# An antibody Fv against ribosomal protein bL9

The target was bL9, a protein of the large subunit of the bacterial ribosome. The site lay in its N-terminal region, where helices, strands and loops presented a mix of hydrophobic and charged side chains.

Target sequence: MQVILLDKVVHLGNIGDQVNVKSGFARNFLIPQGKAVMATKANIEYFEARRAELEAKAAEVLAAAQARAAKLAELGSVTIASKAGDEGRLFGSITTRDVADAVTAAGVEVAKSEVRLSTGPIRTLGDHEVKFQLHGEVFATINVIVVAE

Starting Fv: VH: EVQLQESGPSLVKPSQTLSLTCSVTGDSITKYLWSWIRKFPGNKLEYMGYIDSEGETYYHPSLKSRISITRDTSKNQYYLQLNSVTTEDTATYYCASELLDVWGAGTTVTVSS VL: DIVLTQSPATLSVTPGDSVSLSCRASQSVKVILHWYQQKSHESPRLLIKYADILESGIPSRFSGSGSGTDFTLSINSVETEDFGMYFCQQSMYLPFTFGGGTKLEIK

Backbone model:
């Protein structure tokens, strides 16, 4: 199935590219998420006429993500207080939402969907390296310092 | 200039199969997409599905168990087959080009005993 | 499925009036929304493609605007041949869907 990309898709192509993909991937992932449209004759003509506009928009989105990554790097760390037992295990956990809220409160706007907790919620005191995906190609890492209340 | 013309029966009995032909002139059906749309009494339009340049099909999920769209490239025709019809399939059936920019004249099909 | 909600359902006007027809999508279709006219006993006729591009042969009194979820078809100085049904249609997501229509009728 031929599609036109409306966004950068890792390992597939850039905005405005016409690519051939499996029909199930297009119909169940790319199109429903607004990342592509069918490469109909009309869509090819329309989006080719708009290529410069699409490229400018994609560059703007990338630049905004890079700016947020630089701010996260400058921030370096955030501190979250939580109740813990004698052995340093939390009574609860710190989720992607909790991390996003703490980072946003510290002055860098991030969504919970941009937070990557590869081993699941944080359940112990101490330093935790947390990765953010701000764009398909833009990543940042901060130190989340969990302290006892 | 692209022209489309539907042909087939105007009356079909419940539980039978509705079969329509779209004859295309002015361009090859091996290019792009060719669609079937129907309009119910009360002016509701439903996109039924397409056949693409490679002969691959897409069907509206509500019809997927009953619909088949096929083509004959040597005749420049594509076809609609809708199985197990009921009175709720009474509609005007249109074939249309890719962007739905060129439509056939439409053919009214009544499903009745 | 993307639901397209057209309003008003009926619009009664005098020839010479200027009117606007609304189409609202249940989620963003970006600009991949098209407008059709259908008169009694005729096939639908494409008026506007991609929200604001006038189809060849359509009078310039027709125009379209909008993006995302909110779209408008405008007719400057309605003529007697303009009375009929108007449908919006999106082709961003499968299945393609149509709005319920707006009937433009003489007052």

Binder residues carry the prefix H: or L: for the heavy or light chain, and target residues have no prefix. Numbering is sequential along each chain and follows no antibody scheme. All structures and binding outcomes here were computed, and none came from an experiment. Each round altered the template, meaning the best design up to that point, and was compared with it.

## The hydrophobic surface around Val37 and Pro32

Round 1 combined H:Leu33Ile with L:Ile32Thr. H:Leu33, in CDR-H1, only grazed Met38 and Thr40, while L:Ile32, in CDR-L1, lay against Val37 and Phe47. Predicted affinity decreased, and the starting design remained the template. The variant could not be placed reliably on the target. A small, polar threonine may have suited the hydrophobic surface poorly, but the heavy-chain change could also have been responsible.

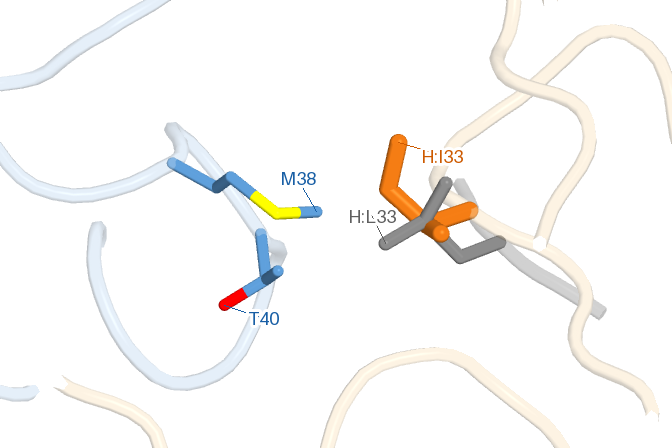
H:Leu33Ile beside Met38 and Thr40, with the old side chain in gray, the new one in orange and target residues in blue. The close-ups each come from a single predicted structure, whose polar contacts are dashed; some don't hold up in repeat predictions, and the text doesn't count them.

Round 2 made the change L:Tyr93Gln in CDR-L3, where the tyrosine rested on Ile31 and Pro32. Predicted affinity was about the same, so the template was kept. The glutamine only brushed those residues. Elsewhere, L:Lys30 gained contact with Gly34, and the backbone of H:Thr57 lost its hydrogen bond to Arg27. The contacts did not explain why these losses cost so little.

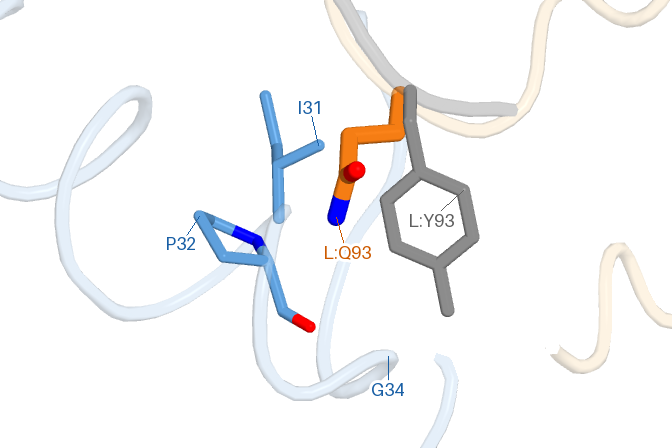
L:Tyr93Gln with Ile31, Pro32 and Gly34.

Round 3 tested L:Ile32Phe, replacing the isoleucine that touched Val37 and Phe47. Predicted affinity rose, and the variant became the template. The phenylalanine held both contacts and also reached Leu6, although H:Glu56 lost a hydrogen bond to Ser23. The larger ring probably covered this hydrophobic patch more completely.

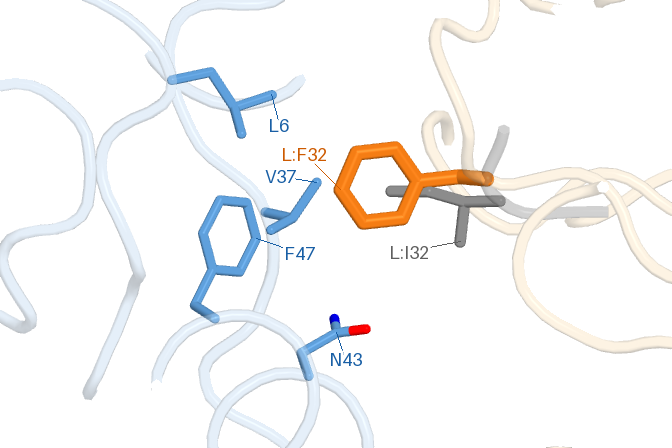
L:Ile32Phe among Leu6, Val37, Asn43 and Phe47.

Round 4 introduced L:Tyr93Phe. In the current template, the tyrosine lay across Ile31, Pro32 and Gly34. Predicted affinity increased, and the change was carried forward. The phenylalanine touched the same residues, so no new contact accounted for the gain. The tyrosine hydroxyl may have been shielded from water without finding a partner on this largely nonpolar surface, a cost that phenylalanine would avoid while keeping the ring's packing.

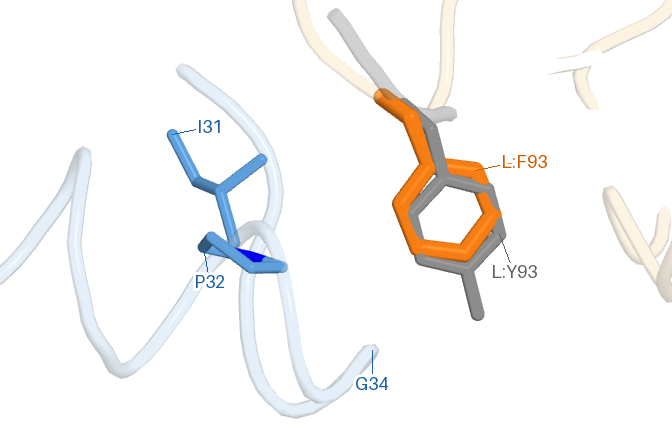
L:Tyr93Phe beside Ile31, Pro32 and Gly34.

## The helix beginning at Lys41

Round 5 brought together H:Glu56Asn, L:Tyr50Leu and L:Ile53Glu. H:Glu56 made only marginal contact with Ser23. In CDR-L2, L:Tyr50 hydrogen-bonded to the backbone of Ala42 and Asn43 and to the Asn43 side chain, and both it and L:Ile53 leaned on Tyr46. Predicted affinity fell sharply, and the changes were dropped. No dependable pose emerged. Leucine could not have supplied the tyrosine's hydrogen bonds, and glutamate put a charge where a nonpolar side chain had met Tyr46. Either was a plausible cause, but none of the three changes was tested alone.

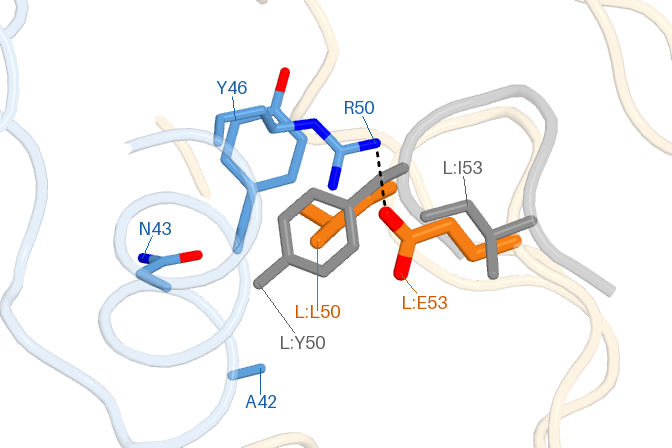
L:Tyr50Leu and L:Ile53Glu with Ala42, Asn43, Tyr46 and Arg50.

Round 6 paired H:Glu98Trp with L:Phe32Met. H:Glu98, in CDR-H3, sat against Thr40 and Lys41 and hydrogen-bonded to the backbone of Lys41 and Ala42, while L:Phe32 covered Leu6, Val37 and Phe47. A large decrease in predicted affinity left the template as it was. The variant's position on the target was uncertain. A carboxylate suits the exposed backbone NH groups at the start of a helix, and a bulky tryptophan probably could not fill that role. Losing the light-chain ring may have contributed as well.

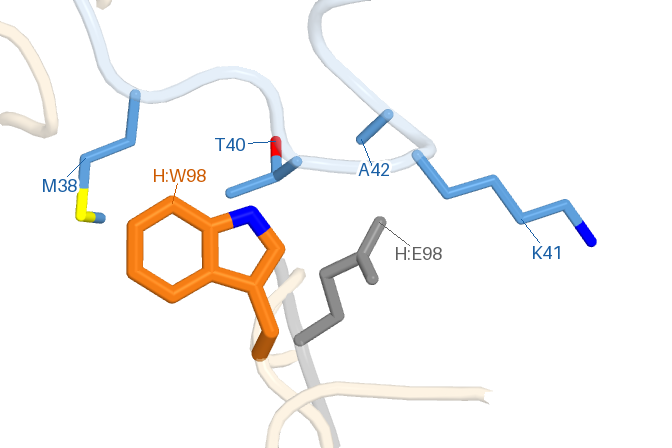
H:Glu98Trp, with the variant laid onto the earlier design's pose, near Met38, Thr40, Lys41 and Ala42.

Round 7 made three heavy-chain changes: H:Tyr32Ile, H:Tyr58Phe and H:Leu100Met. H:Tyr32 contacted Lys41, H:Tyr58 contacted Arg27, and H:Leu100 had no consistent partner on the target. Predicted affinity rose, and all three entered the template. H:Ile32 still met Lys41, H:Phe58 only skimmed Arg27, and H:Met100 made no lasting contact. These contacts did not explain the increase, and no single change could be credited. An effect on loop shape or packing within the Fv was one possibility.

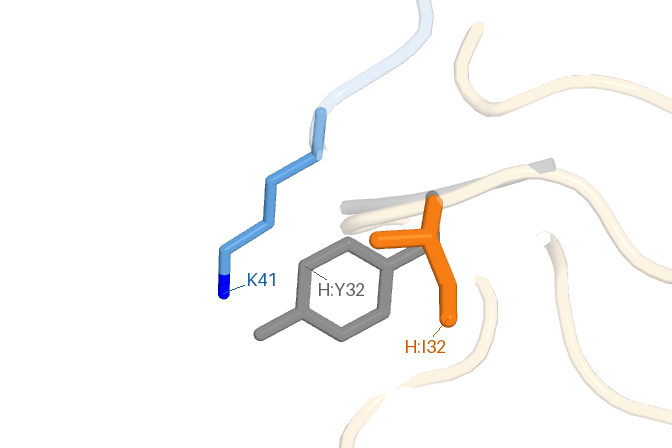
H:Tyr32Ile next to Lys41.

## The patch around Leu6 and Asp7

Round 8 tested L:Lys30Arg in CDR-L1, where the lysine lay against Leu6. Predicted affinity held roughly steady, and the change was not adopted. The arginine kept the Leu6 contact, hydrogen-bonded to the backbone of Leu6 and Gly34, and formed a salt bridge with Asp7. These polar bonds may have done little more than replace the ones each group had made with water.

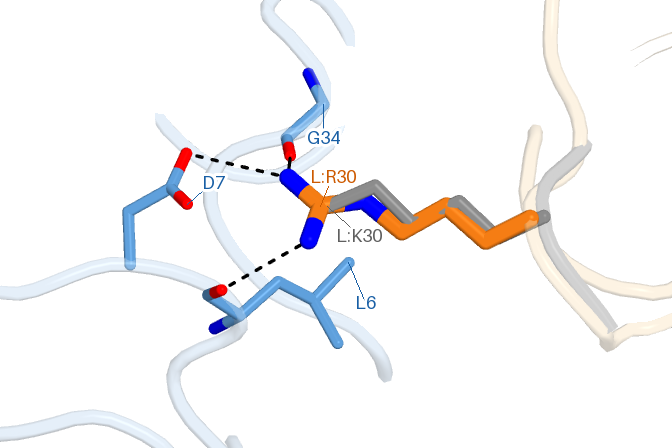
L:Lys30Arg with Leu6, Asp7 and Gly34.

Round 9 combined L:Lys30Arg with H:Asp101Ser. The lysine touched Leu6 as before, and the CDR-H3 aspartate had no persistent contact with the target. Predicted affinity increased, and the pair was carried forward. The arginine made the same contacts as in round 8, and the serine did not engage the target. H:Tyr50 recovered a hydrogen bond to Arg27 seen in the starting design, while H:Leu99 eased away from Ala42. Since arginine alone had made little difference, the gain seemed to depend on the serine, either by itself or together with the arginine. Removing the aspartate may have altered the shape or charge balance of CDR-H3.

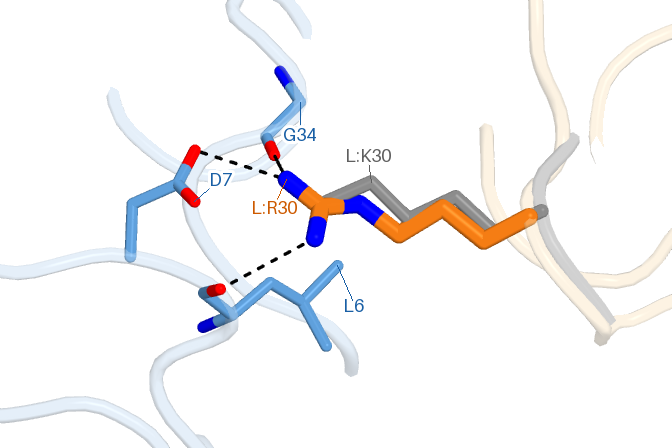
L:Lys30Arg in round 9, beside Leu6, Asp7 and Gly34.

Round 10 applied L:Phe32His to the ring that spanned Leu6, Val37 and Phe47. Predicted affinity fell, so phenylalanine stayed. Histidine retained Val37 and Phe47 but lost Leu6, while H:Leu99 settled back onto Ala42. Like the original isoleucine, it covered only part of the patch. Together with round 3, this suggested that the position needed both reach and a nonpolar surface, and that an aromatic ring alone was not enough.

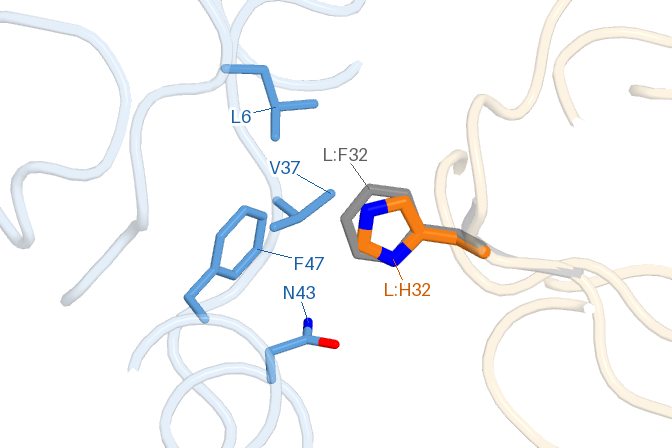
L:Phe32His among Leu6, Val37, Asn43 and Phe47.

## The surface between Arg27 and Met38

Round 11 joined H:Thr57Phe to L:Leu94Ile. H:Thr57 hydrogen-bonded to Arg27 through its own backbone, and L:Leu94 rested on Met38. Predicted affinity was essentially unchanged, and neither change was kept. H:Phe57 preserved the bond, as was reasonable for an interaction that did not use the side chain. L:Ile94 touched Ile31 as well as Met38, but H:Tyr50 lost its hydrogen bond to Arg27. The gain and the loss may have offset each other.

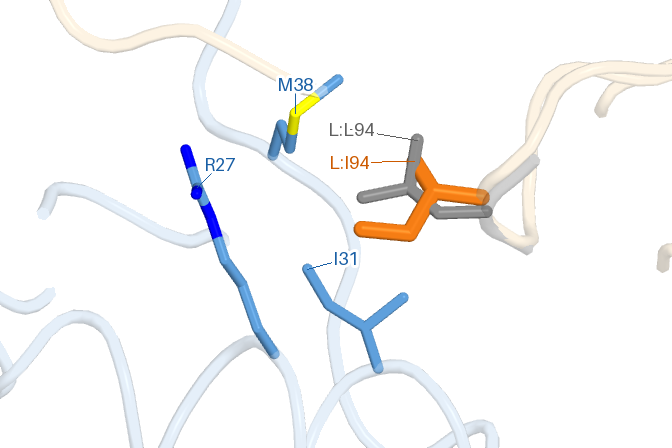
L:Leu94Ile with Arg27, Ile31 and Met38.

## The helix face at Ala42 and Tyr46

Round 12 paired L:Tyr50Pro with L:Ile53Tyr. Both original residues contacted Tyr46, and L:Tyr50 also hydrogen-bonded to Ala42 and Asn43. Predicted affinity decreased steeply, and the template stood. The model gave no trustworthy pose. Proline removed the ring and its hydroxyl and may have distorted CDR-L2, while the new tyrosine may have crowded Tyr46. As in round 5, the two positions changed together, so their effects could not be separated.

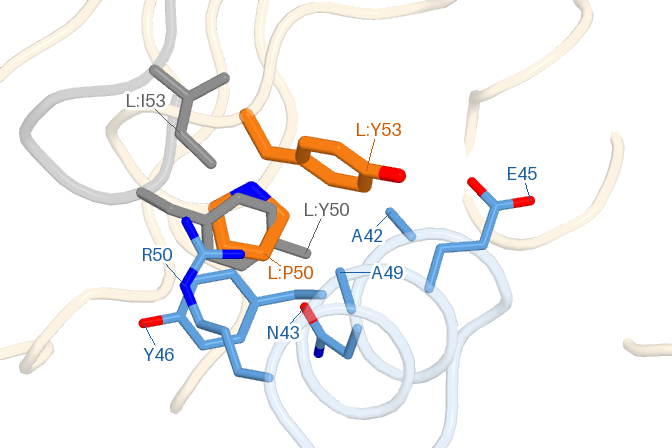
L:Tyr50Pro and L:Ile53Tyr near Ala42, Asn43, Glu45, Tyr46, Ala49 and Arg50.

Round 13 tested H:Leu99Trp, at a CDR-H3 residue in only glancing contact with Ala42. There was a large fall in predicted affinity, and leucine was retained. The tryptophan pressed against Ala42, H:Glu98 gained a hydrogen bond to Thr40, and H:Tyr50 lost its bond to Arg27. That bond had also disappeared in round 11 with little net effect, so the contacts did not explain the size of the fall. The bulky indole may have strained the loop or shifted the heavy chain on the target.

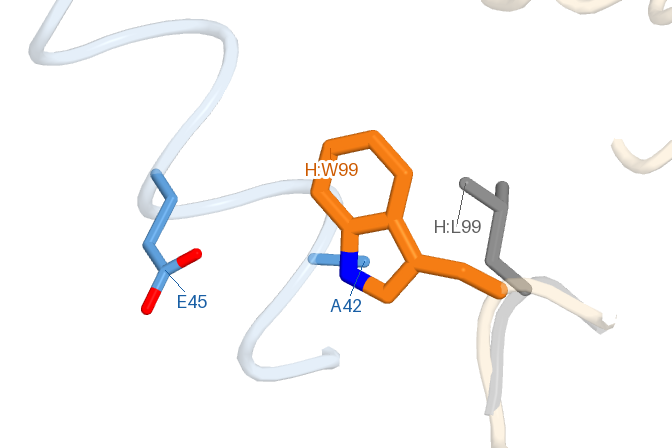
H:Leu99Trp beside Ala42 and Glu45.

Round 14 made the change L:Val31Thr, where the valine lay against Tyr46. Predicted affinity stayed about level, and the template kept its valine. The threonine hydrogen-bonded to Tyr46, and L:Phe32 also came into contact with that residue. Valine and threonine have similar shapes, and exchanging nonpolar contact for a hydrogen bond appeared to be an even trade here.

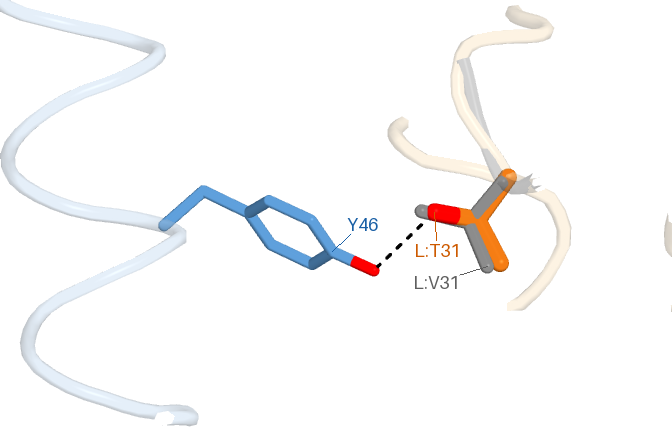
L:Val31Thr next to Tyr46.

## The interface as a whole

The best design was the template established in round 9. It carried H:Tyr32Ile, H:Tyr58Phe, H:Leu100Met, H:Asp101Ser, L:Lys30Arg, L:Ile32Phe and L:Tyr93Phe. Its predicted affinity was far higher than that of the starting Fv, although the interface was modelled with only moderate confidence.

Final Fv: VH: EVQLQESGPSLVKPSQTLSLTCSVTGDSITKILWSWIRKFPGNKLEYMGYIDSEGETFYHPSLKSRISITRDTSKNQYYLQLNSVTTEDTATYYCASELMSVWGAGTTVTVSS VL: DIVLTQSPATLSVTPGDSVSLSCRASQSVRVFLHWYQQKSHESPRLLIKYADILESGIPSRFSGSGSGTDFTLSINSVETEDFGMYFCQQSMFLPFTFGGGTKLEIK

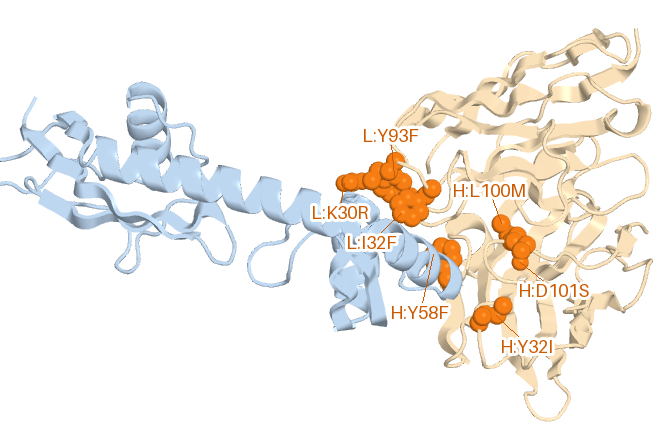
The whole final complex, with the target in pale blue, the binder in pale orange and the side chains that differ from the start as orange spheres.

The predictions most clearly favored nonpolar aromatic side chains at two light-chain positions: L:Phe32 over Leu6, Val37 and Phe47, and L:Phe93 against Pro32 and Gly34. Each raised predicted affinity as a single change. Around them, L:Met92 covered Leu6 and Gly34, while L:Leu94, L:Phe96 and H:Tyr50 gathered on Met38.

At the start of the Lys41 helix, the favored designs kept side chains able to hydrogen-bond to the target backbone, namely H:Glu98 and L:Tyr50, with nonpolar L:Ile53 further along on Tyr46. The evidence for these three came only from combined changes. Arg27 was held by H:Tyr50 and the backbone of H:Thr57. Other positions were more permissive: L:30 accepted lysine or arginine and L:31 valine or threonine, and extra polar bonds there did not by themselves raise predicted affinity.

The predictions disfavored histidine at L:32, tryptophan at H:99, and every combination that removed H:Glu98 or L:Tyr50. Overall, they favored a binder that covered the hydrophobic patches with nonpolar rings, preserved its hydrogen bonds to the start of the helix, and avoided added bulk opposite Ala42.